# Editing a minibinder against Leptonema CheW

The target is the CheW protein from Leptonema.

Target sequence: MNREFLTWYVGEQIYGLELHRCKEVEKNLRLTPVPNAKTYIAGIVNLRGDVVTVIDLRQLLRKQTIERPERLQIIRLKSTGTQVAVIAEKIDDILSIADESLEPAGAHMEEQEGYYIQYVAITKKGPILILNSERLLAGRN

Starting binder sequence: MDEEEKKKIYAKIIRQVFTVFGLINDGIGQELAKKFIKVFEKDKNPEEIMEDIDPLVMEYIGKDSEEYKELWKVIKEYIKKKLEPLEE

Folding the sequences together gives this model.
Amino acid sequence: MNREFLTWYVGEQIYGLELHRCKEVEKNLRLTPVPNAKTYIAGIVNLRGDVVTVIDLRQLLRKQTIERPERLQIIRLKSTGTQVAVIAEKIDDILSIADESLEPAGAHMEEQEGYYIQYVAITKKGPILILNSERLLAGRN
Amino acid sequence: MDEEEKKKIYAKIIRQVFTVFGLINDGIGQELAKKFIKVFEKDKNPEEIMEDIDPLVMEYIGKDSEEYKELWKVIKEYIKKKLEPLEE
């Protein structure tokens, strides 16, 4: 059985999200900072009457200090409650990935990555880290 | 507008305030949510609601930080838009 994934780059790392979990992709956004928020909160943005929280995966997963451009691209998650998006530096593709190519994450990953990554997908482009959208929406606590 | 639809609008605003200010501090988010509930219980018109909530938020973010003022400005615009259907 195959499932479809939207993929994108953050640095040299490729991330993925199951396509039916993606609400929209938006470009050229300027974020409003949230002072004293956790470092992985890049800011908020108003998208068509919803205030959406934008997460920086480099900081969330790898605690990397980053310099963000003024204008950003994001992938917004489908949600009925908390509105969350992630920064996508470069949209890659929509890939059909067979279930047998999806390896459960967590066993050999750092604790933070293992919490937010659901699968590692083995593809011709190399490994792709498939986000756990439910954990991103819920946060830790 | 019926009272159930109005309560749904209030609940959305409360949830958003809880979420956004909770990004700063869980305690701030909770306290502001409780205060907004009390304001909405009075069921005033949107303009009076905005006048009532502004000092409550400024108490928590209050100082002269431009970043906090900018955050609150964005959230105020969101709240104003959500309250528009209640205007008569």

All structures and binding effects here are computed estimates that only experiments could confirm.

## 1. Tyr78→Leu

Tyr78→Leu is predicted to be strongly unfavorable for binding CheW. In the starting design, this helix 4 tyrosine rests against target Gly49 and Val51. With leucine, the binder finds no reliable placement on the target, suggesting that a smaller aliphatic side chain cannot replace the broad ring. The starting design remains the running best.

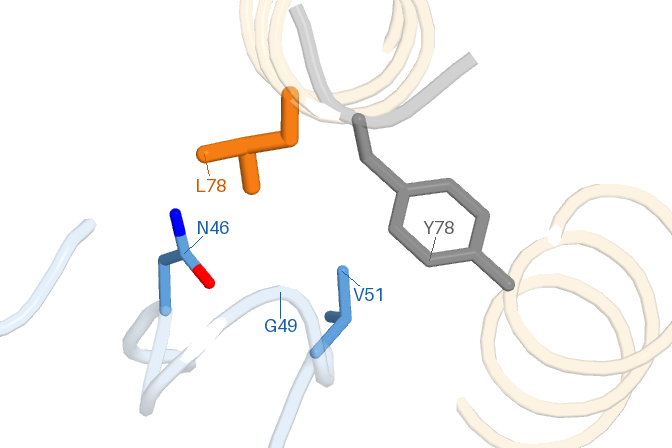
Tyr78→Leu beside target Asn46, Gly49 and Val51, with the old side chain gray, the new one orange and target residues blue. Throughout, dashed lines are the polar contacts of just the one model drawn; the description keeps to bonds found in a majority of the models.

## 2. Gln30→Glu

Probably, Gln30→Glu leaves the binder holding CheW more tightly. Position 30 lies in helix 2, where neither side chain makes lasting contact with the target. The added negative charge may act indirectly, but the contacts do not explain the gain. This variant becomes the running best.

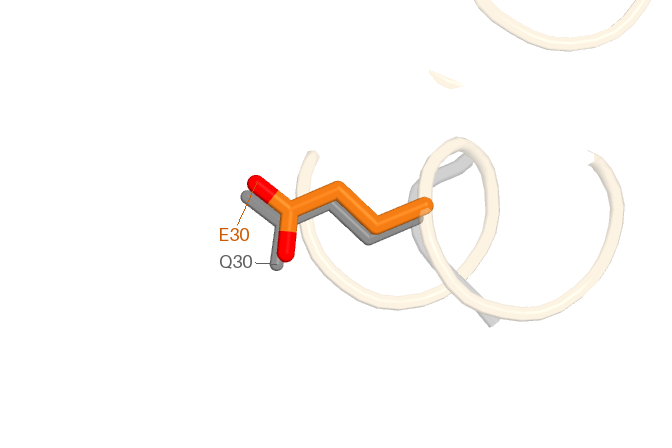
Gln30→Glu, with no target residue close enough to draw.

## 3. Val20→Ile, Leu23→Trp and Ile75→Val

The form with Val20→Ile, Leu23→Trp and Ile75→Val is predicted to grip CheW far less tightly. In the running best, helix 1 places Val20 lightly against target Val34 and Val51, and Leu23 against Val34, Ile41 and Thr53. Ile75 in helix 4 meets target Val51. The variant has no dependable bound arrangement. Tryptophan may crowd this largely hydrophobic patch, but no edit is tested alone, and all are dropped.

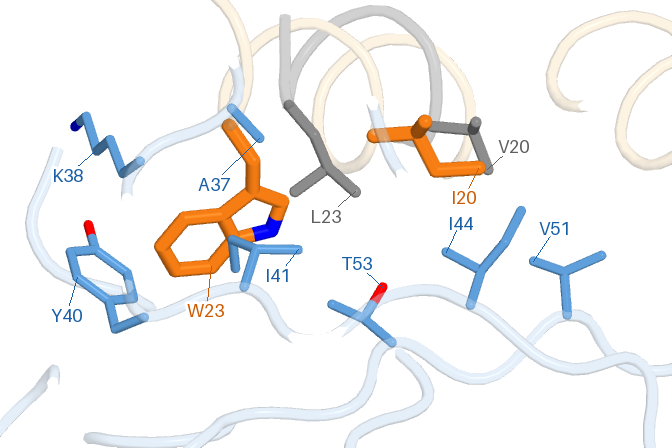
Leu23→Trp and Val20→Ile near target Ile41, Ile44, Val51 and Thr53.

## 4. Leu23→Phe and Phe36→Lys

The predicted effect of Leu23→Phe with Phe36→Lys on binding is strongly negative, and the complex can no longer be modelled with confidence. A rigid ring might fit poorly where Leu23 meets target Val34, Ile41 and Thr53. Binder Phe36 in helix 2 has no steady target contact, but a charged replacement could disturb the fold. Either edit could be responsible, and neither is kept.

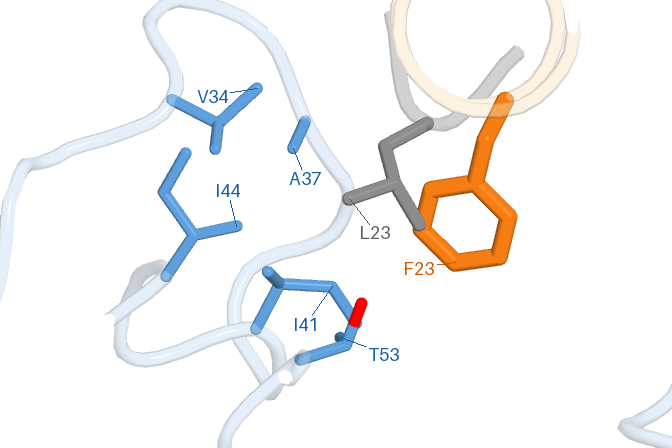
Leu23→Phe overlaid on the earlier design's pose, near target Val34, Ile41 and Thr53.

## 5. Tyr78→His

For CheW binding, Tyr78→His is computed to be highly unfavorable. The tyrosine's packing on target Gly49 and Val51 gives way to an uncertain binding position. Histidine is aromatic but smaller and more polar, so a ring alone seems insufficient here. Tyr78 stays.

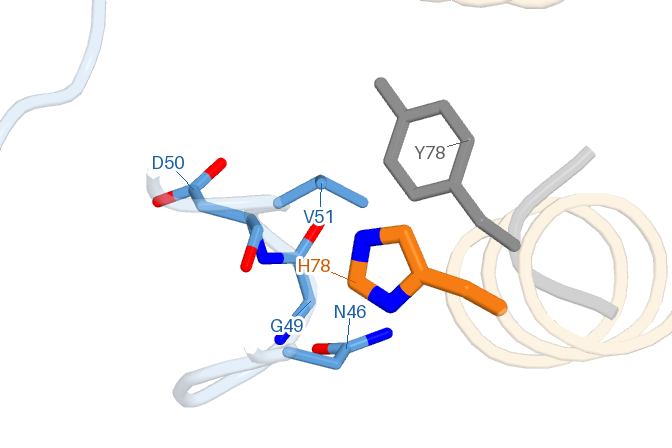
Tyr78→His overlaid on the earlier design's pose, beside target Asn46, Gly49, Asp50 and Val51.

## 6. Ile24→Met and Val74→Ala

Together, Ile24→Met and Val74→Ala probably leave the binder attached much less tightly. Ile24 in helix 1 normally lies against target Val34, and Val74 in helix 4 against target Thr32. Swapping these branched side chains for a flexible one and a tiny one may loosen the packing, and no convincing pose emerges. The running best is unchanged.

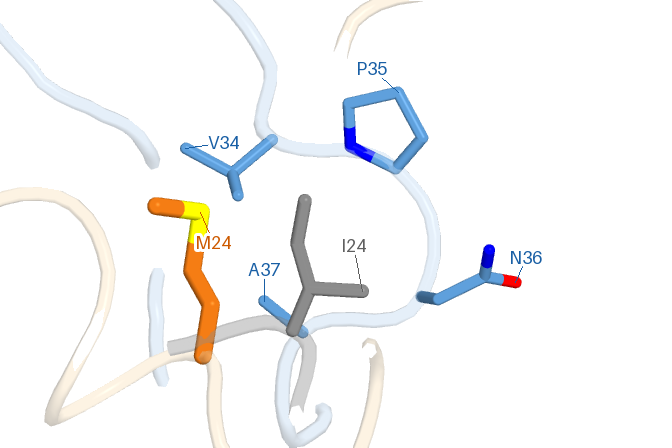
Ile24→Met near target Val34, Pro35, Asn36 and Ala37.

## 7. Val74→Ala

The Val74→Ala form is expected to grip CheW far less tightly, again without a trustworthy pose. Alanine likely falls short of target Thr32, which valine reaches. This edit alone is enough to account for the previous result, leaving the effect of Ile24→Met unknown. Val74 is retained.

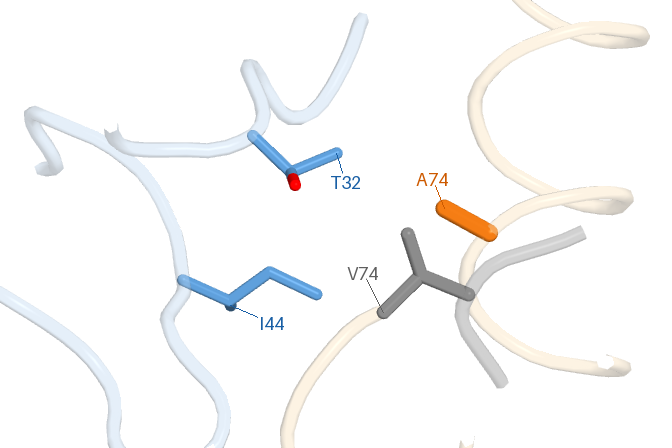
Val74→Ala near target Thr32 and Ile44.

## 8. Lys12→Gln

The computed effect of Lys12→Gln on binding is roughly neutral. Lys12 in helix 1 forms a salt bridge with target Asp50, whereas uncharged glutamine makes no persistent contact. Binder Lys82 also loses its hydrogen bond to the backbone of target Gly49, while binder Glu70 gains packing on target Thr32. The bridge appears dispensable, perhaps because water competes for exposed charges or the new packing compensates. The running best keeps Lys12.

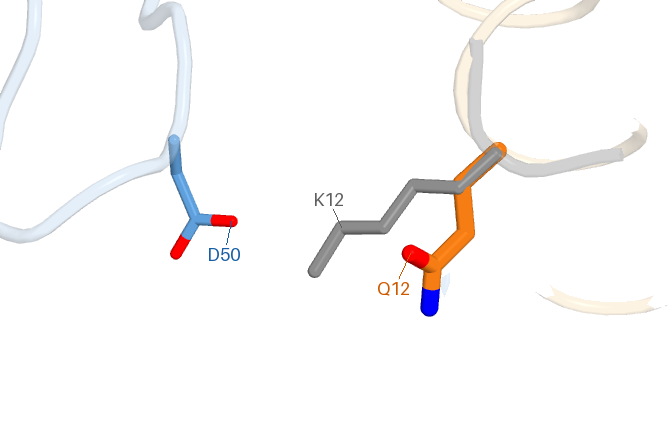
Lys12→Gln beside target Asp50.

## 9. Thr19→Asp and Ile75→Leu

Thr19→Asp with Ile75→Leu is predicted to be favorable for binding CheW. In helix 1, Thr19 only grazes target Thr82, while aspartate packs against it and forms a hydrogen bond, as suits a carboxylate facing a hydroxyl-bearing residue. In helix 4, position 75 trades packing on target Val51 for a light touch on Ile44.

Nearby, binder Val20 gains packing on target Ile44, binder Tyr78 shifts from target Gly49 to Asn46, and binder Leu71 loses target Val34. The gain could come from the hydrogen bond, the repacking or both. Both edits enter the running best.

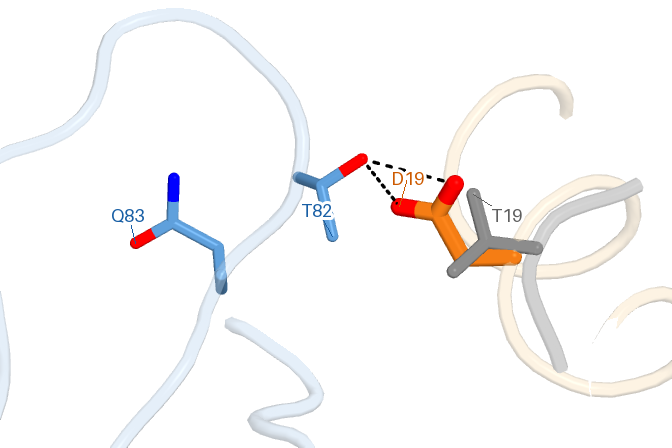
Thr19→Asp near target Thr82 and Gln83.

## 10. Glu67→Ile, Tyr78→Ile and Lys82→Arg

Probably, Glu67→Ile, Tyr78→Ile and Lys82→Arg leave the binder holding CheW far less tightly. In the running best, these helix 4 positions respectively pack on target Pro35, pack on Asn46 and Val51, and hydrogen-bond to the Gly49 backbone. The variant's placement is unresolved. Earlier results make the loss of Tyr78 the leading suspect, though it is not isolated here. None of the edits is carried forward.

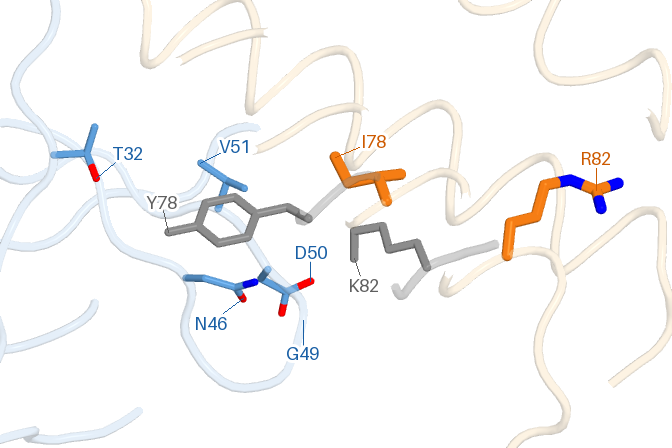
Tyr78→Ile and Lys82→Arg overlaid on the earlier design's pose, near target Asn46, Gly49, Asp50 and Val51.

## 11. Asn25→Asp, Glu67→Lys and Lys82→Arg

The form with Asn25→Asp, Glu67→Lys and Lys82→Arg is predicted to grip CheW more tightly. Binder Arg82 keeps lysine's hydrogen bond to the target Gly49 backbone and adds a salt bridge with Asp50, plausibly because its broad guanidinium group can serve both partners. Binder Lys67 packs on target Pro35 as glutamate did, and loop position 25 has no steady target contact in either form.

Binder Tyr68 gains a hydrogen bond to the target Pro35 backbone, while binder Leu71 moves from target Pro35 back to Val34. No single edit can claim the gain, and all three join the running best.

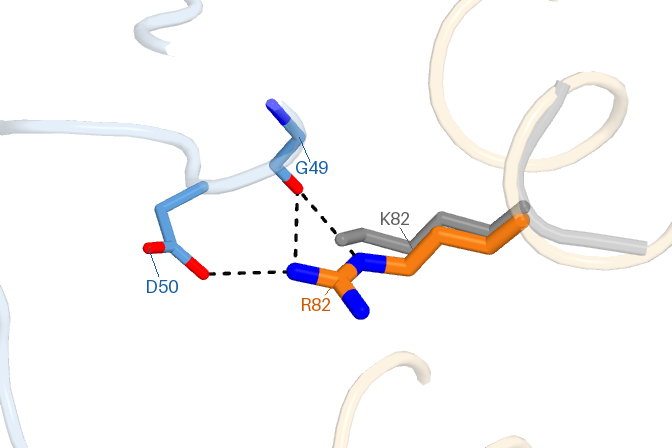
Lys82→Arg beside target Gly49 and Asp50.

## 12. Leu23→Phe and Arg82→His

The modelled effect of Leu23→Phe with Arg82→His on binding is negative. Binder Phe23 keeps target Ile41 and Thr53 and adds a backbone-to-backbone hydrogen bond with Lys38, but loses Val34. The shorter, mostly neutral His82 merely rests on target Gly49, giving up arginine's hydrogen bond and salt bridge. Binder Tyr78 also loses target Asn46.

Binder Gln16, Phe18 and Ile24 gain contacts with the target's Val51 backbone, Arg140 and Asn36, respectively, but these apparently do not offset the losses. Neither edit is kept.

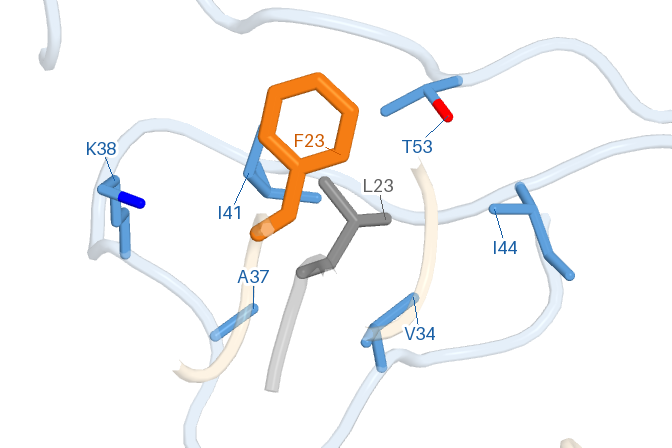
Leu23→Phe near target Val34, Lys38, Ile41 and Thr53.

## 13. Pro46→Leu

Pro46→Leu is predicted to be very unfavorable for binding CheW. Neither residue at this helix 3 position contacts the target steadily, yet the interface changes. Binder Gln16 loses target Val51, binder Tyr68 loses its bond to the target Pro35 backbone, and binder Tyr78 loses target Asn46, while binder Leu71 gains target Pro35. Proline's constrained backbone may help position the binding helices from a distance. Pro46 stays.

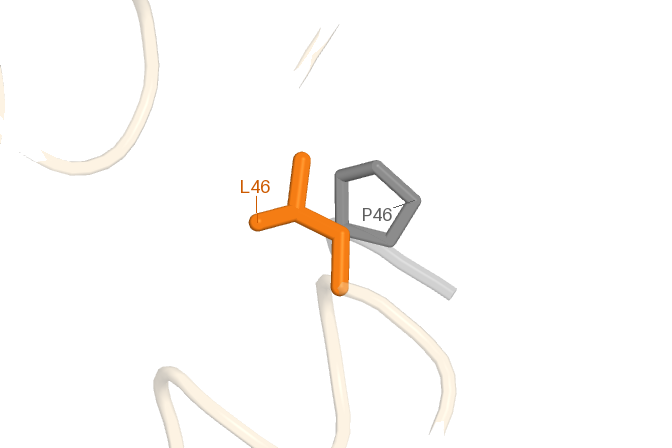
Pro46→Leu, with no target residue within drawing range.

## 14. Tyr78→His

On the current running best, Tyr78→His probably leaves binding much weaker. This time a pose is modelled: histidine packs on target Gly49 and Val51 and hydrogen-bonds to the Gly49 backbone, but lacks tyrosine's contact with Asn46. A new hydrogen bond seems a poor exchange for the larger ring's surface, consistent with the other replacements here. Tyr78 is retained.

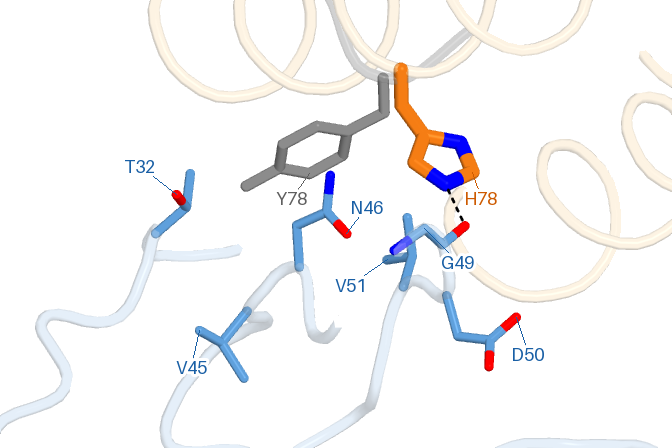
Tyr78→His beside target Asn46, Gly49, Asp50 and Val51.

## 15. Arg15→Gln, Tyr68→Trp and Arg82→Ala

The form with Arg15→Gln, Tyr68→Trp and Arg82→Ala is computed to grip CheW far less tightly. In the running best, Arg15 in helix 1 hydrogen-bonds to target Thr82. Binder Tyr68 packs on target Pro35 and bonds to its backbone and to Asn36, and binder Arg82 engages target Gly49 and Asp50.

None of the replacements holds a steady contact, the binder shifts, and its Tyr78 loses target Asn46. Removing several polar anchors together likely explains the loss, though their shares are unknown. The edits are discarded.

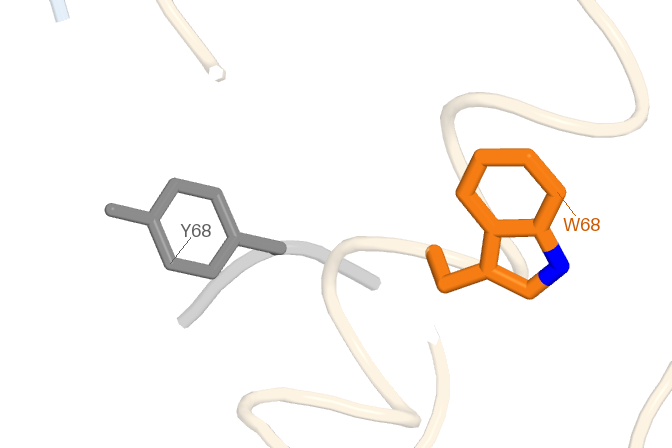
Tyr68→Trp with the old binder overlaid on the new pose and no target residue close enough to draw.

## 16. Lys8→Arg and Lys67→Glu

The expected effect of Lys8→Arg with Lys67→Glu on binding is negative. Position 8 in helix 1 has no steady target contact either way, and Glu67 still packs on target Pro35. However, binder Tyr68 loses its bond to the Pro35 backbone, and binder Leu71 trades target Ile44 for Pro35. This partly undoes the changes in variant 11, hinting that Lys67 supports its neighbors, although Lys8→Arg may contribute. Neither edit is kept.

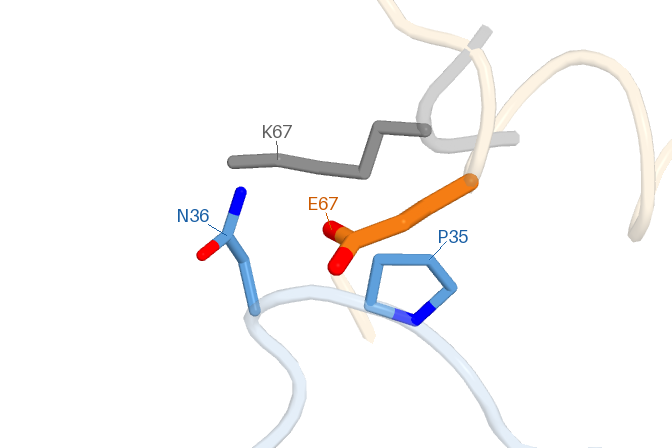
Lys67→Glu near target Pro35 and Asn36.

## What the predictions favor against CheW

The best design overall is variant 11, which carries Thr19→Asp, Asn25→Asp, Gln30→Glu, Glu67→Lys, Ile75→Leu and Lys82→Arg. It is predicted to bind far better than the starting design, with a confidently modelled interface.

Final binder sequence: MDEEEKKKIYAKIIRQVFDVFGLIDDGIGEELAKKFIKVFEKDKNPEEIMEDIDPLVMEYIGKDSEKYKELWKVLKEYIKKRLEPLEE

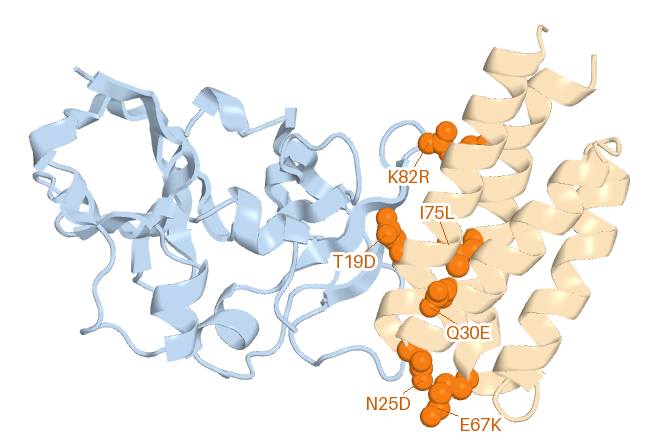
The final complex, with CheW pale blue, the binder pale orange and side chains that differ from the start as orange spheres.

The predictions favor a hydrophobic center formed by helices 1 and 4. Medium-sized aliphatic side chains at binder Val20, Leu23, Ile24 and Leu71 cover target Val34, Ile41, Ile44 and Thr53, while binder Gln16 rests on target Val51. Single edits give the clearest support to binder Tyr78, whose large ring spans target Asn46 and Val51, and binder Val74, which reaches target Thr32.

Around this center, the favored design has binder Arg15 and Asp19 hydrogen-bonding to target Thr82, binder Lys67 and Tyr68 at the target's Pro35–Asn36 loop, and the long, positive binder Arg82 at target Gly49 and Asp50. These preferences rest on combined edits and are less certain. Away from the interface, the models favor binder Glu30 and Pro46.

The predictions argue against shrinking binder Tyr78 or Val74 and against putting leucine at position 46. More tentatively, they discourage aromatic rings at binder position 23, tryptophan at 68 and short side chains at 82.